Researcher: The target is the DUF6894 domain-containing protein from Aureimonas sp. Leaf454.
Target sequence: MPRYFFHVVSTTGTVHDPEGSELADLDAALDEAIENARDAMSRSISRGHDVSRRDAIRICDEGGLVLRVVPYTDAILSDGD
Starting nanobody, numbered straight along the chain: QVKLEESGGGLVQAGRSLRLSCAASEHTSSLNYMGWFRQAPGKERESVAVIFSFEGLTSYADSVKGRFTISRDNAKKTLYLQMNSLKPEDTAVYYCAAVSKSNIRKYSWGQGTQVTVSS

Predicted complex (target, then binder):
């Protein structure tokens, strides 16, 4: 299974994912990134803070190539409603 | 549905340059992602260079870093790949890809353009 890395990019810097996750494909990686972004925004709201509109998750392969970027704001809108 | 049309491929000697173009049917502001992939005979399609709408971030496969440059002209709805210092191992069909902000899971693909690098 491919290994994907989920780095969180914010205005204060990048929190690197040192381990990565083995997932079936990029769609599974997108699911995880969206879930991670939603979880982070939910925690912010629960603590009385606004969602972080400048944060994003970079999905990278083992070679460091950025495969996809999921801005936190796009995670709210990704289902289309 | 984003429609993509590649051009600029051909036969070129090693060490020379080519510039690929990809005309898109939608304005770049509606796209989350645009990129170039390639597929050599007997190999899987691989990502070569990508450009994201998020902060204009670009990223390159290690095999092309320093030689290839991705760029886009938003007014012309066109994505470019400048390929310098070409090597025989760069021989492949090159595909333009895009992902709309309205459906981030669906890739749109061009028909591909052949690049052949002779030694």
């Amino acid at each position: 299974m491919p290994r994907y890395f989920f780095h969180v990019v914010s205005t204060t810097g990048t929190v690197h994912d040192p381990e990565g996750s083995e997932l079936a494909d990029l769609d599974a990686a997108l699911d995880e990134a969206i879930e991670n972004a939603r979880d982070a925004m939910s925690r912010s709201i629960s603590r009385g803070h606004d969602v972080s509109r400048r944060d994003a998750i970079r999905i990278c392969d083992e070679g460091g190539l950025v495969l996809r970027v999921v801005p936190y704001t796009d995670a709210i809108l990704s289902d289309g409603d | 549905q984003v429609k993509l049309e590649e051009s600029g491929g051909g036969l070129v000697q090693a060490g020379r340059s080519l510039r690929l173009s990809c005309a898109a049917s939608e304005h770049t502001s509606s796209l989350n992602y645009m990129g170039w992939f390639r597929q050599a005979p007997g190999k899987e399609r691989e990502s070569v260079a990508v450009i994201f709408s998020f902060e204009g971030l670009t990223s390159y496969a290690d095999s092309v870093k320093g030689r290839f440059t991705i760029s886009r002209d938003n007014a012309k709805k066109t994505l470019y790949l400048q390929m310098n210092s070409l090597k025989p191992e760069d021989t492949a069909v090159y595909y333009c890809a895009a992902v709309s902000k309205s459906n981030i899971r669906k890739y749109s693909w061009g028909q591909g353009t052949q690049v052949t690098v002779s030694s």
Everything here is computed, structures and outcomes alike: a structure prediction model's scoring of the interface settles each verdict, and no assay has been done.

Researcher: The first variant is F54M + L57I, both in CDR2. Phe54 packs on the target's Ala56, Val69 and Pro71, and Leu57 on its Arg58 and Val66. What happens?

Modeller: The modelled interface deteriorates sharply, so the starting design remains the incumbent. The model finds no placement it trusts, leaving no new contacts to read. Losing the aromatic ring at 54 may hurt, but the pair can't be separated.

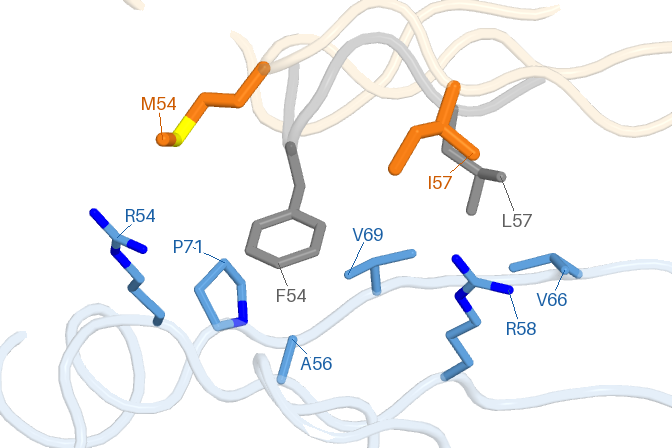
F54M + L57I laid onto the earlier design's pose, with old side chains gray, new ones orange and target residues such as Ala56, Val66 and Val69 blue. In every panel, a dashed line is a polar contact in that particular model; the description keeps to bonds found in a majority of the models.

Researcher: Now L57Y alone, replacing the same leucine against the target's Arg58 and Val66.

Modeller: It is expected to be a much weaker binder, and the incumbent stands. Tyr57 has no reliable placement either. Its extra bulk may not fit, though the contacts can't confirm that.

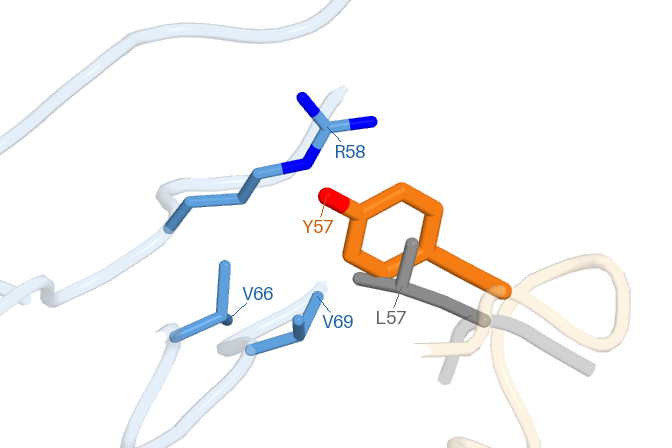
L57Y beside the target's Arg58, Val66 and Val69.

Researcher: Next is Y33R + F52L. Tyr33, in CDR1, only grazes the target's Leu67 and Arg68; Phe52, in CDR2, packs along Val66, Leu67, Arg68 and Val69.

Modeller: Predicted binding is greatly reduced, and neither edit is kept. The pose is too uncertain to show contacts. An arginine placed near the target's Arg68 could repel it, and leucine lacks phenylalanine's flat ring; either edit, or both, could be responsible.

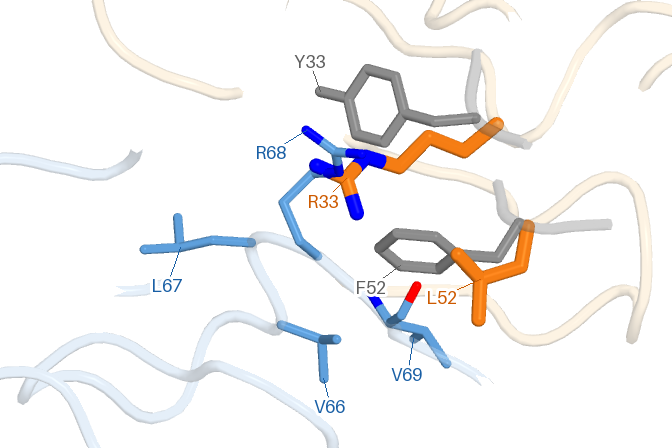
Y33R + F52L laid onto the earlier design's pose, near the target's Val66, Leu67, Arg68 and Val69.

Researcher: In CDR3, Tyr107 packs on the target's Leu26. What does Y107Q do?

Modeller: The modelled interface improves, and Y107Q is carried forward in the new incumbent. Gln107 itself holds no steady contact. The gains lie elsewhere: the binder's Asn32 now hydrogen-bonds to Asp74 and to the backbone of Val69, and Phe54 reaches Val9, while Val99 loses its packing on Arg68. Why an edit at 107 brings this about isn't clear from the contacts.

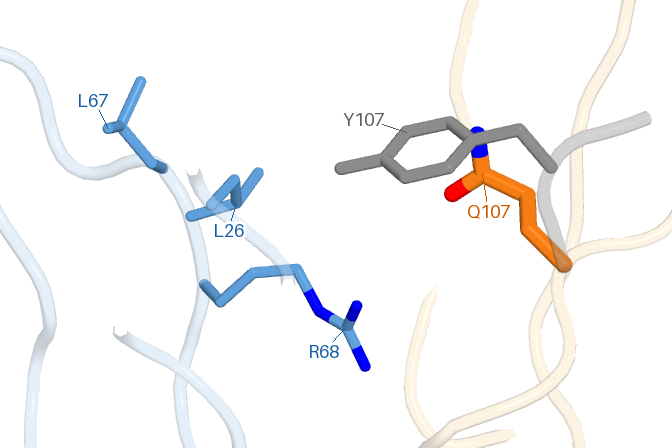
Y107Q near the target's Leu26, Leu67 and Arg68.

Researcher: On that incumbent, Y33M + K101R. Tyr33 now packs on the target's Arg68, and Lys101, in CDR3, packs on Asp74.

Modeller: This variant is expected to be a stronger binder, and both edits are kept. Met33 makes only a light contact with Arg68. Arg101 still packs on Asp74, adding a salt bridge to it and a hydrogen bond to Thr73. Those polar contacts are a plausible source of the gain, but Y33M came along too and may contribute.

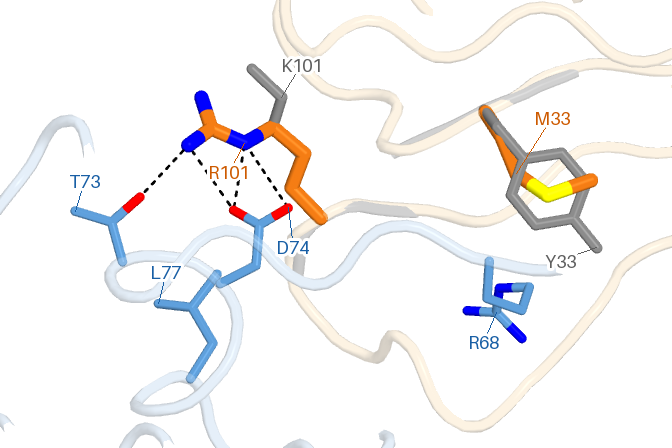
Y33M + K101R beside the target's Arg68, Thr73, Asp74 and Leu77.

Researcher: Back to Leu57, still packed on the target's Arg58 and Val66. What about L57G?

Modeller: The interface is modelled as far worse, so Leu57 stays. Gly57 touches nothing steadily. Phe52 also loses its packing on Leu67 and Arg68, and Asn32 its bond to Asp74, despite a new salt bridge from Arg105 to Asp27. Glycine has no side chain to fill the space, which probably explains part of the loss.

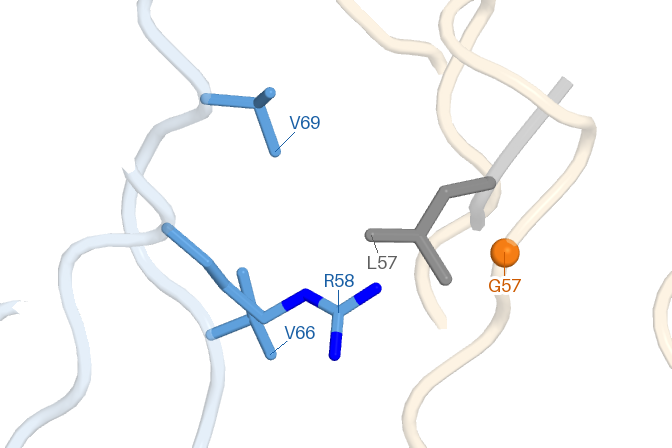
L57G near the target's Arg58, Val66 and Val69.

Researcher: N32H + R101S comes next. Asn32, in CDR1, hydrogen-bonds to the target's Asp74 and the backbone of Val69; Arg101 holds Thr73 and Asp74.

Modeller: Predicted binding is reduced, and the incumbent is unchanged. His32 keeps the bond to Val69's backbone and packs on that residue, but loses Asp74. Ser101 has no steady contact. With no charge, serine can't replace arginine's salt bridge, a likely cost, though the histidine may share the blame.

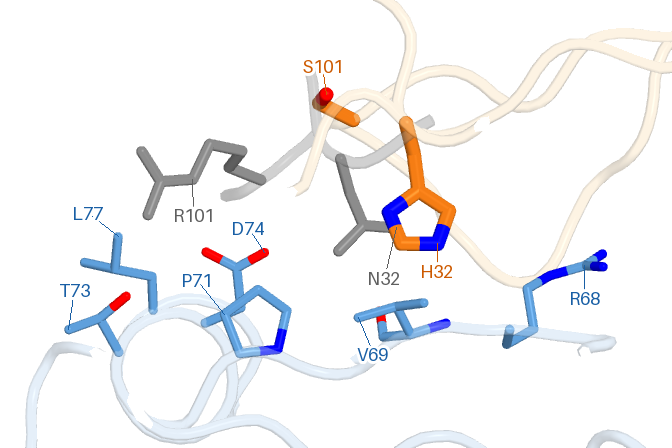
N32H + R101S among the target's Arg68, Val69, Pro71, Thr73, Asp74 and Leu77.

Researcher: Then M33L + V99P. Met33 lightly touches the target's Arg68, and Val99, in CDR3, packs on it.

Modeller: The modelled interface collapses to a far poorer one, and both edits are dropped. Neither new residue can be placed with confidence. Proline's rigidity may disturb the loop, but M33L was changed as well, so that remains a guess.

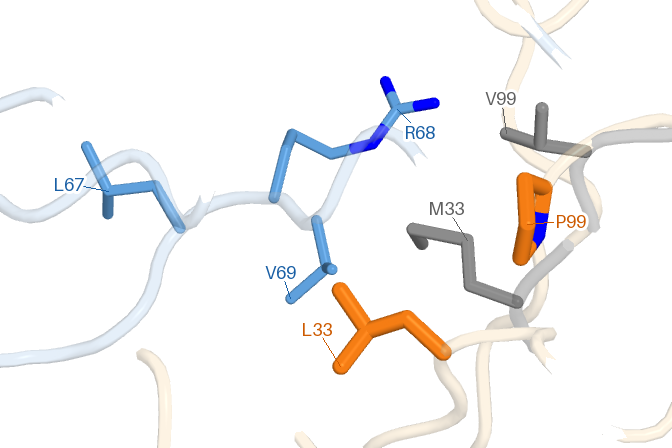
M33L + V99P near the target's Leu67, Arg68 and Val69.

Researcher: What of N32Y + F52Y? Asn32 bonds to the target's Asp74 and Val69's backbone, while Phe52 packs on Val66 through Val69.

Modeller: It is expected to bind much more weakly, so the incumbent holds. No dependable pose emerges. Tyrosine is far larger than asparagine, which may be a problem at 32, but this pair alone can't say which edit does the damage.

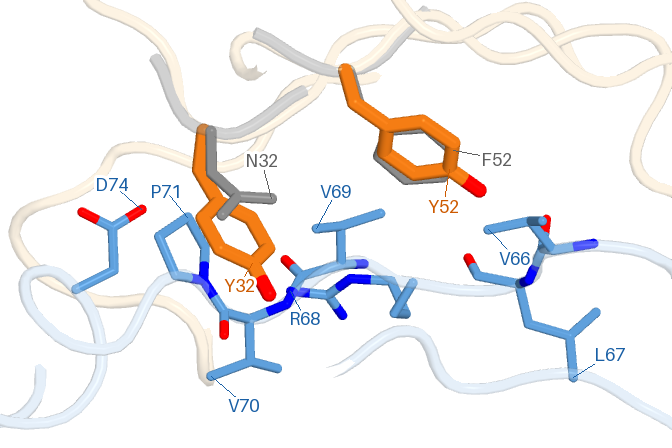
N32Y + F52Y laid onto the earlier design's pose, near target residues including Val66, Arg68, Val69 and Asp74.

Researcher: R105G is a single edit in CDR3. Arg105 packs on the target's Leu30 and Ile34 and forms a salt bridge with Asp31, although the target's Arg38, of like charge, is close by.

Modeller: Predicted binding is severely reduced, and Arg105 is retained. Gly105 has no confident placement. Glycine offers neither the charge for Asp31 nor the length to cover Leu30 and Ile34, a likely reason for so large a drop.

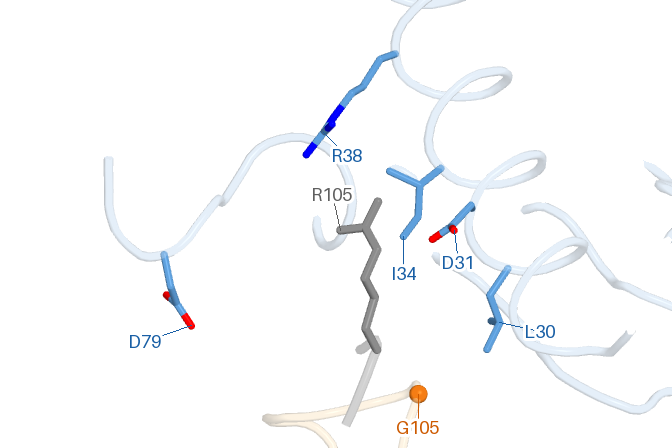
R105G beside the target's Leu30, Asp31, Ile34, Arg38 and Asp79.

Researcher: Now R101S + S102P. Arg101 pairs with the target's Asp74 and bonds to Thr73; its neighbour Ser102 just brushes Leu77 and Ser78.

Modeller: The modelled interface deteriorates, and the incumbent stays. Ser101 keeps a hydrogen bond to Asp74 but not the salt bridge. Pro102 gains packing on Asp74 and Leu77, plus a backbone hydrogen bond to Ser78. Those gains apparently don't make up for the lost charge pairing, if that is the main cost.

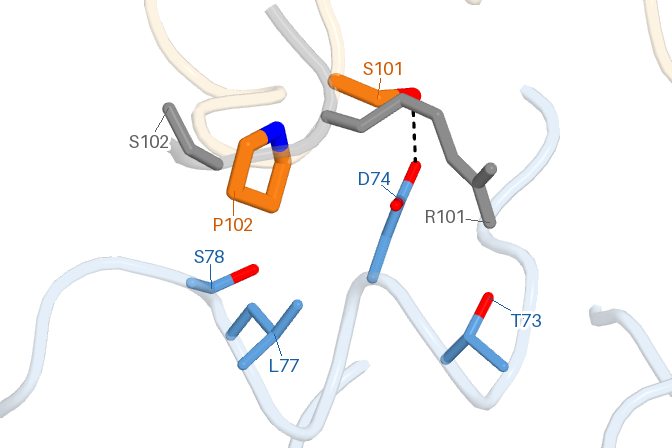
R101S + S102P near the target's Thr73, Asp74, Leu77 and Ser78.

Researcher: S59Y + S102T spans two loops. Ser59, in CDR2, packs on the target's Val66 and hydrogen-bonds to its backbone; Ser102 grazes Leu77 and Ser78.

Modeller: This is expected to be a much weaker binder, and neither edit survives. The new contacts can't be read. Tyrosine may be too bulky where a small serine sat against Val66, but S102T isn't cleared.

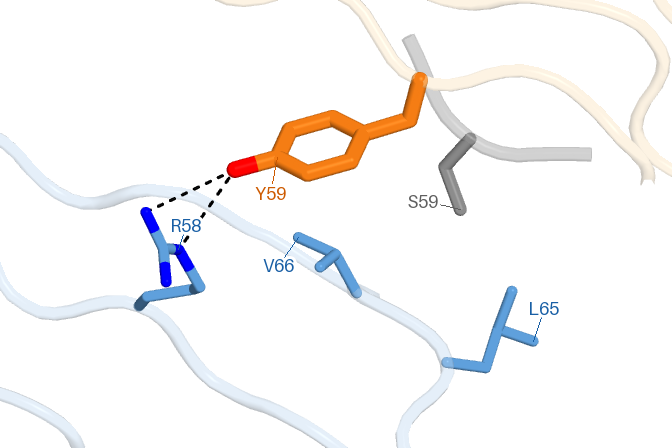
S59Y, one of the two edits, beside the target's Arg58, Leu65 and Val66.

Researcher: S102R + Q107Y puts tyrosine back at 107, where Gln107 has no steady contact. Ser102 still only skims the target's Leu77 and Ser78.

Modeller: Predicted binding is improved, and both edits join the new incumbent. Arg102 lightly touches Leu77, Ser78 and Asp79; Tyr107 lightly touches Leu26 and Arg68; Met33 now packs on Arg68. Positive charge near Asp79 may help, but the two edits can't be told apart.

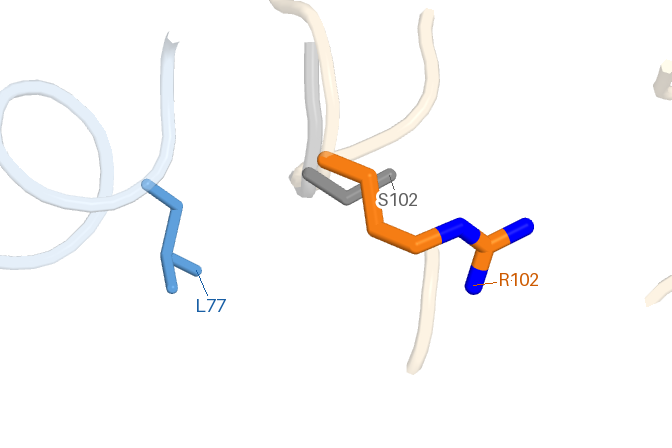
S102R, one of the two edits, beside the target's Leu77.

Researcher: S100T is next, in CDR3, where Ser100 has no steady contact with the target.

Modeller: Predicted binding is unchanged, so the edit isn't adopted. Thr100 makes no steady contact either, which fits the flat result.

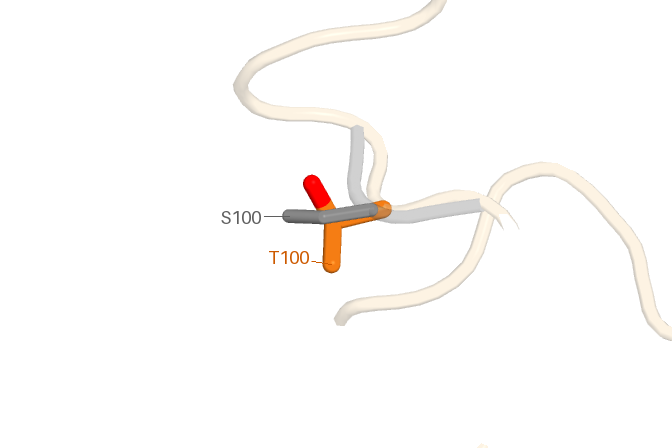
S100T, with no target residue close enough to be drawn.

Researcher: How does N32D + R102T fare? Asn32 now hydrogen-bonds to the target's Arg68 and Asp74 and to Val69's backbone; Arg102 skims Leu77, Ser78 and Asp79.

Modeller: It is expected to be a weaker binder, and the incumbent remains. Asp32 forms a salt bridge with Arg68 but sits near the like-charged Asp74, and Thr102 touches nothing steadily. Repulsion from Asp74 may outweigh the new pairing, with the loss of Arg102 a possible second cost.

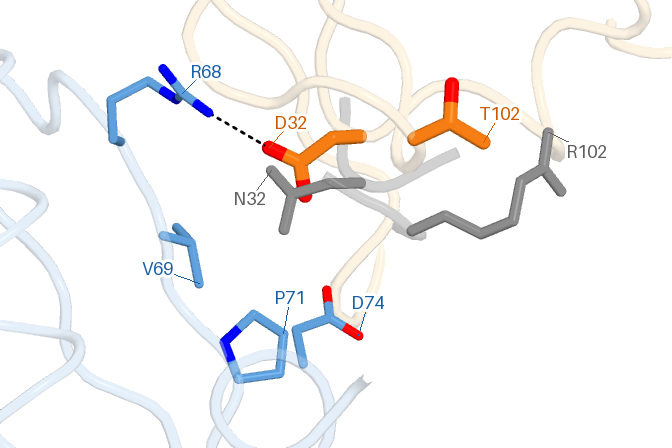
N32D + R102T near the target's Arg68, Val69, Pro71 and Asp74.

Researcher: And M33I + R102H? Met33 packs on the target's Arg68, and Arg102 has its light contacts with Leu77, Ser78 and Asp79.

Modeller: The modelled interface deteriorates badly, and both edits are rejected. There is no trustworthy pose to interpret. Histidine is less reliably charged than arginine, which may matter, but M33I could equally be at fault.

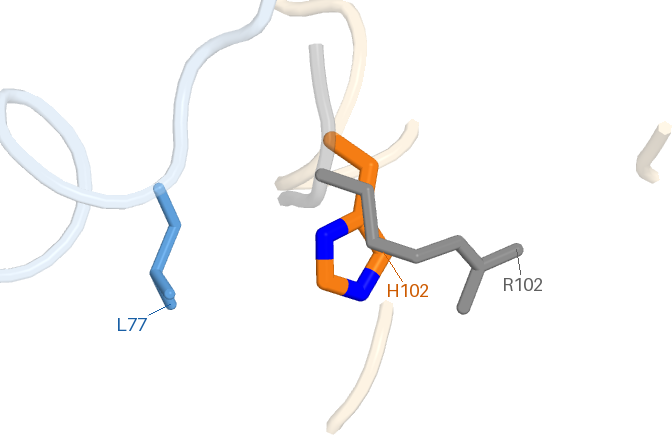
R102H, one of the two edits, beside the target's Leu77.

Researcher: F52Y can now be seen alone. Phe52 packs on the target's Val66, Leu67, Arg68 and Val69.

Modeller: Predicted binding is reduced, so Phe52 stays. Tyr52 still packs on Val66, Arg68 and Val69, and its side chain hydrogen-bonds to the backbone of Leu67 and Arg68, yet Met33 loses its packing on Arg68. The added polar hydroxyl may suit this greasy patch poorly, even with those bonds.

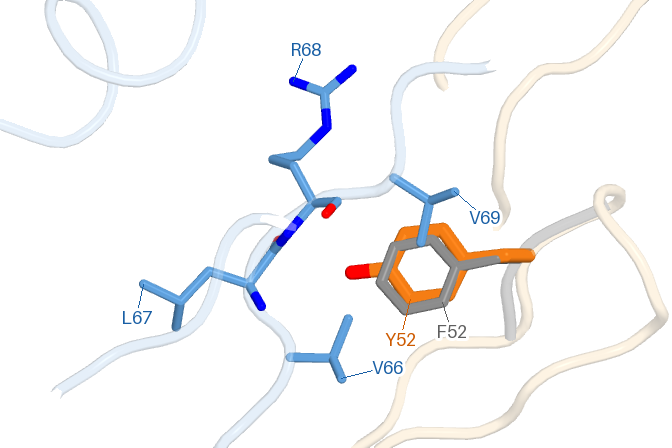
F52Y against the target's Val66, Leu67, Arg68 and Val69.

Researcher: Last, E55L + L57E in CDR2. Glu55 has no steady contact, and Leu57 packs on the target's Val66.

Modeller: Predicted binding is about the same, and the incumbent is kept. Leu55 contacts nothing steadily, while Glu57 forms a salt bridge with Arg58. That opposite-charge pairing may offset the lost packing on Val66.

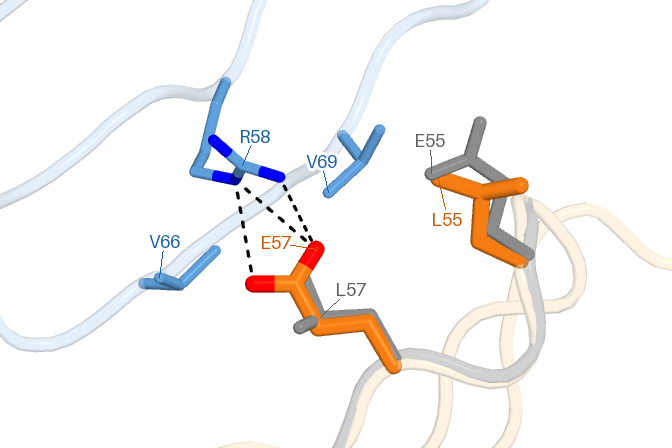
E55L + L57E near the target's Arg58, Val66 and Val69.

Researcher: Which design finishes best?

Modeller: The incumbent from S102R + Q107Y. Relative to the start it carries Y33M + K101R + S102R, with Tyr107 restored, and it is expected to be a far stronger binder, with moderate confidence in the modelled interface.
Final sequence: QVKLEESGGGLVQAGRSLRLSCAASEHTSSLNMMGWFRQAPGKERESVAVIFSFEGLTSYADSVKGRFTISRDNAKKTLYLQMNSLKPEDTAVYYCAAVSRRNIRKYSWGQGTQVTVSS

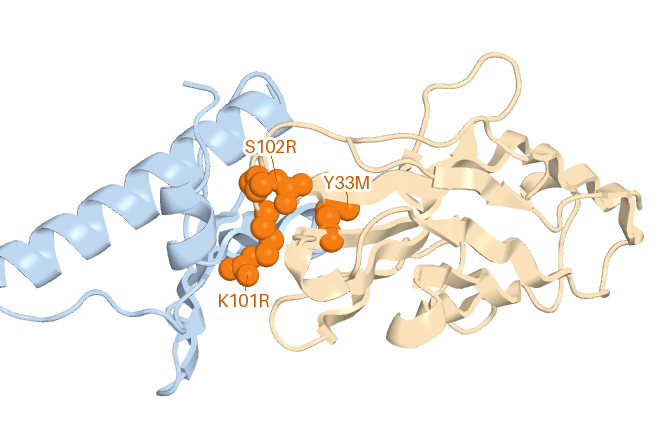
The whole final complex, target pale blue and binder pale orange, with the side chains that differ from the start as orange spheres.

Researcher: So what does this target want from a binder?

Modeller: The predictions favor a greasy, aromatic CDR2 over the target's strand from Val66 to Val69. Phe52 is the best-supported choice there, since tyrosine alone is worse. Phe54 also packs well, though its replacement was tried only alongside L57I. At 57, leucine works and glutamate is tolerated with E55L; avoid glycine and tyrosine. Keep Ser59 small, with some doubt, as S59Y came with another edit.

Around that patch, the target's acidic residues favor arginine. Arg105, near Asp31 and Asp81, has the clearest support, because glycine alone is ruinous. Arg101 suits Asp74, and both variants with serine there do worse, each with a second edit. Arg102 looks useful near Asp79, but it was never tested alone.

Asn32 links Arg68, Asp74 and Val69's backbone; histidine, tyrosine and aspartate all accompany losses, always in pairs. Met33 is favored on similarly shared evidence. Position 107 gives no simple rule, since glutamine and tyrosine each appear in an improvement, and position 100 seems indifferent to serine or threonine.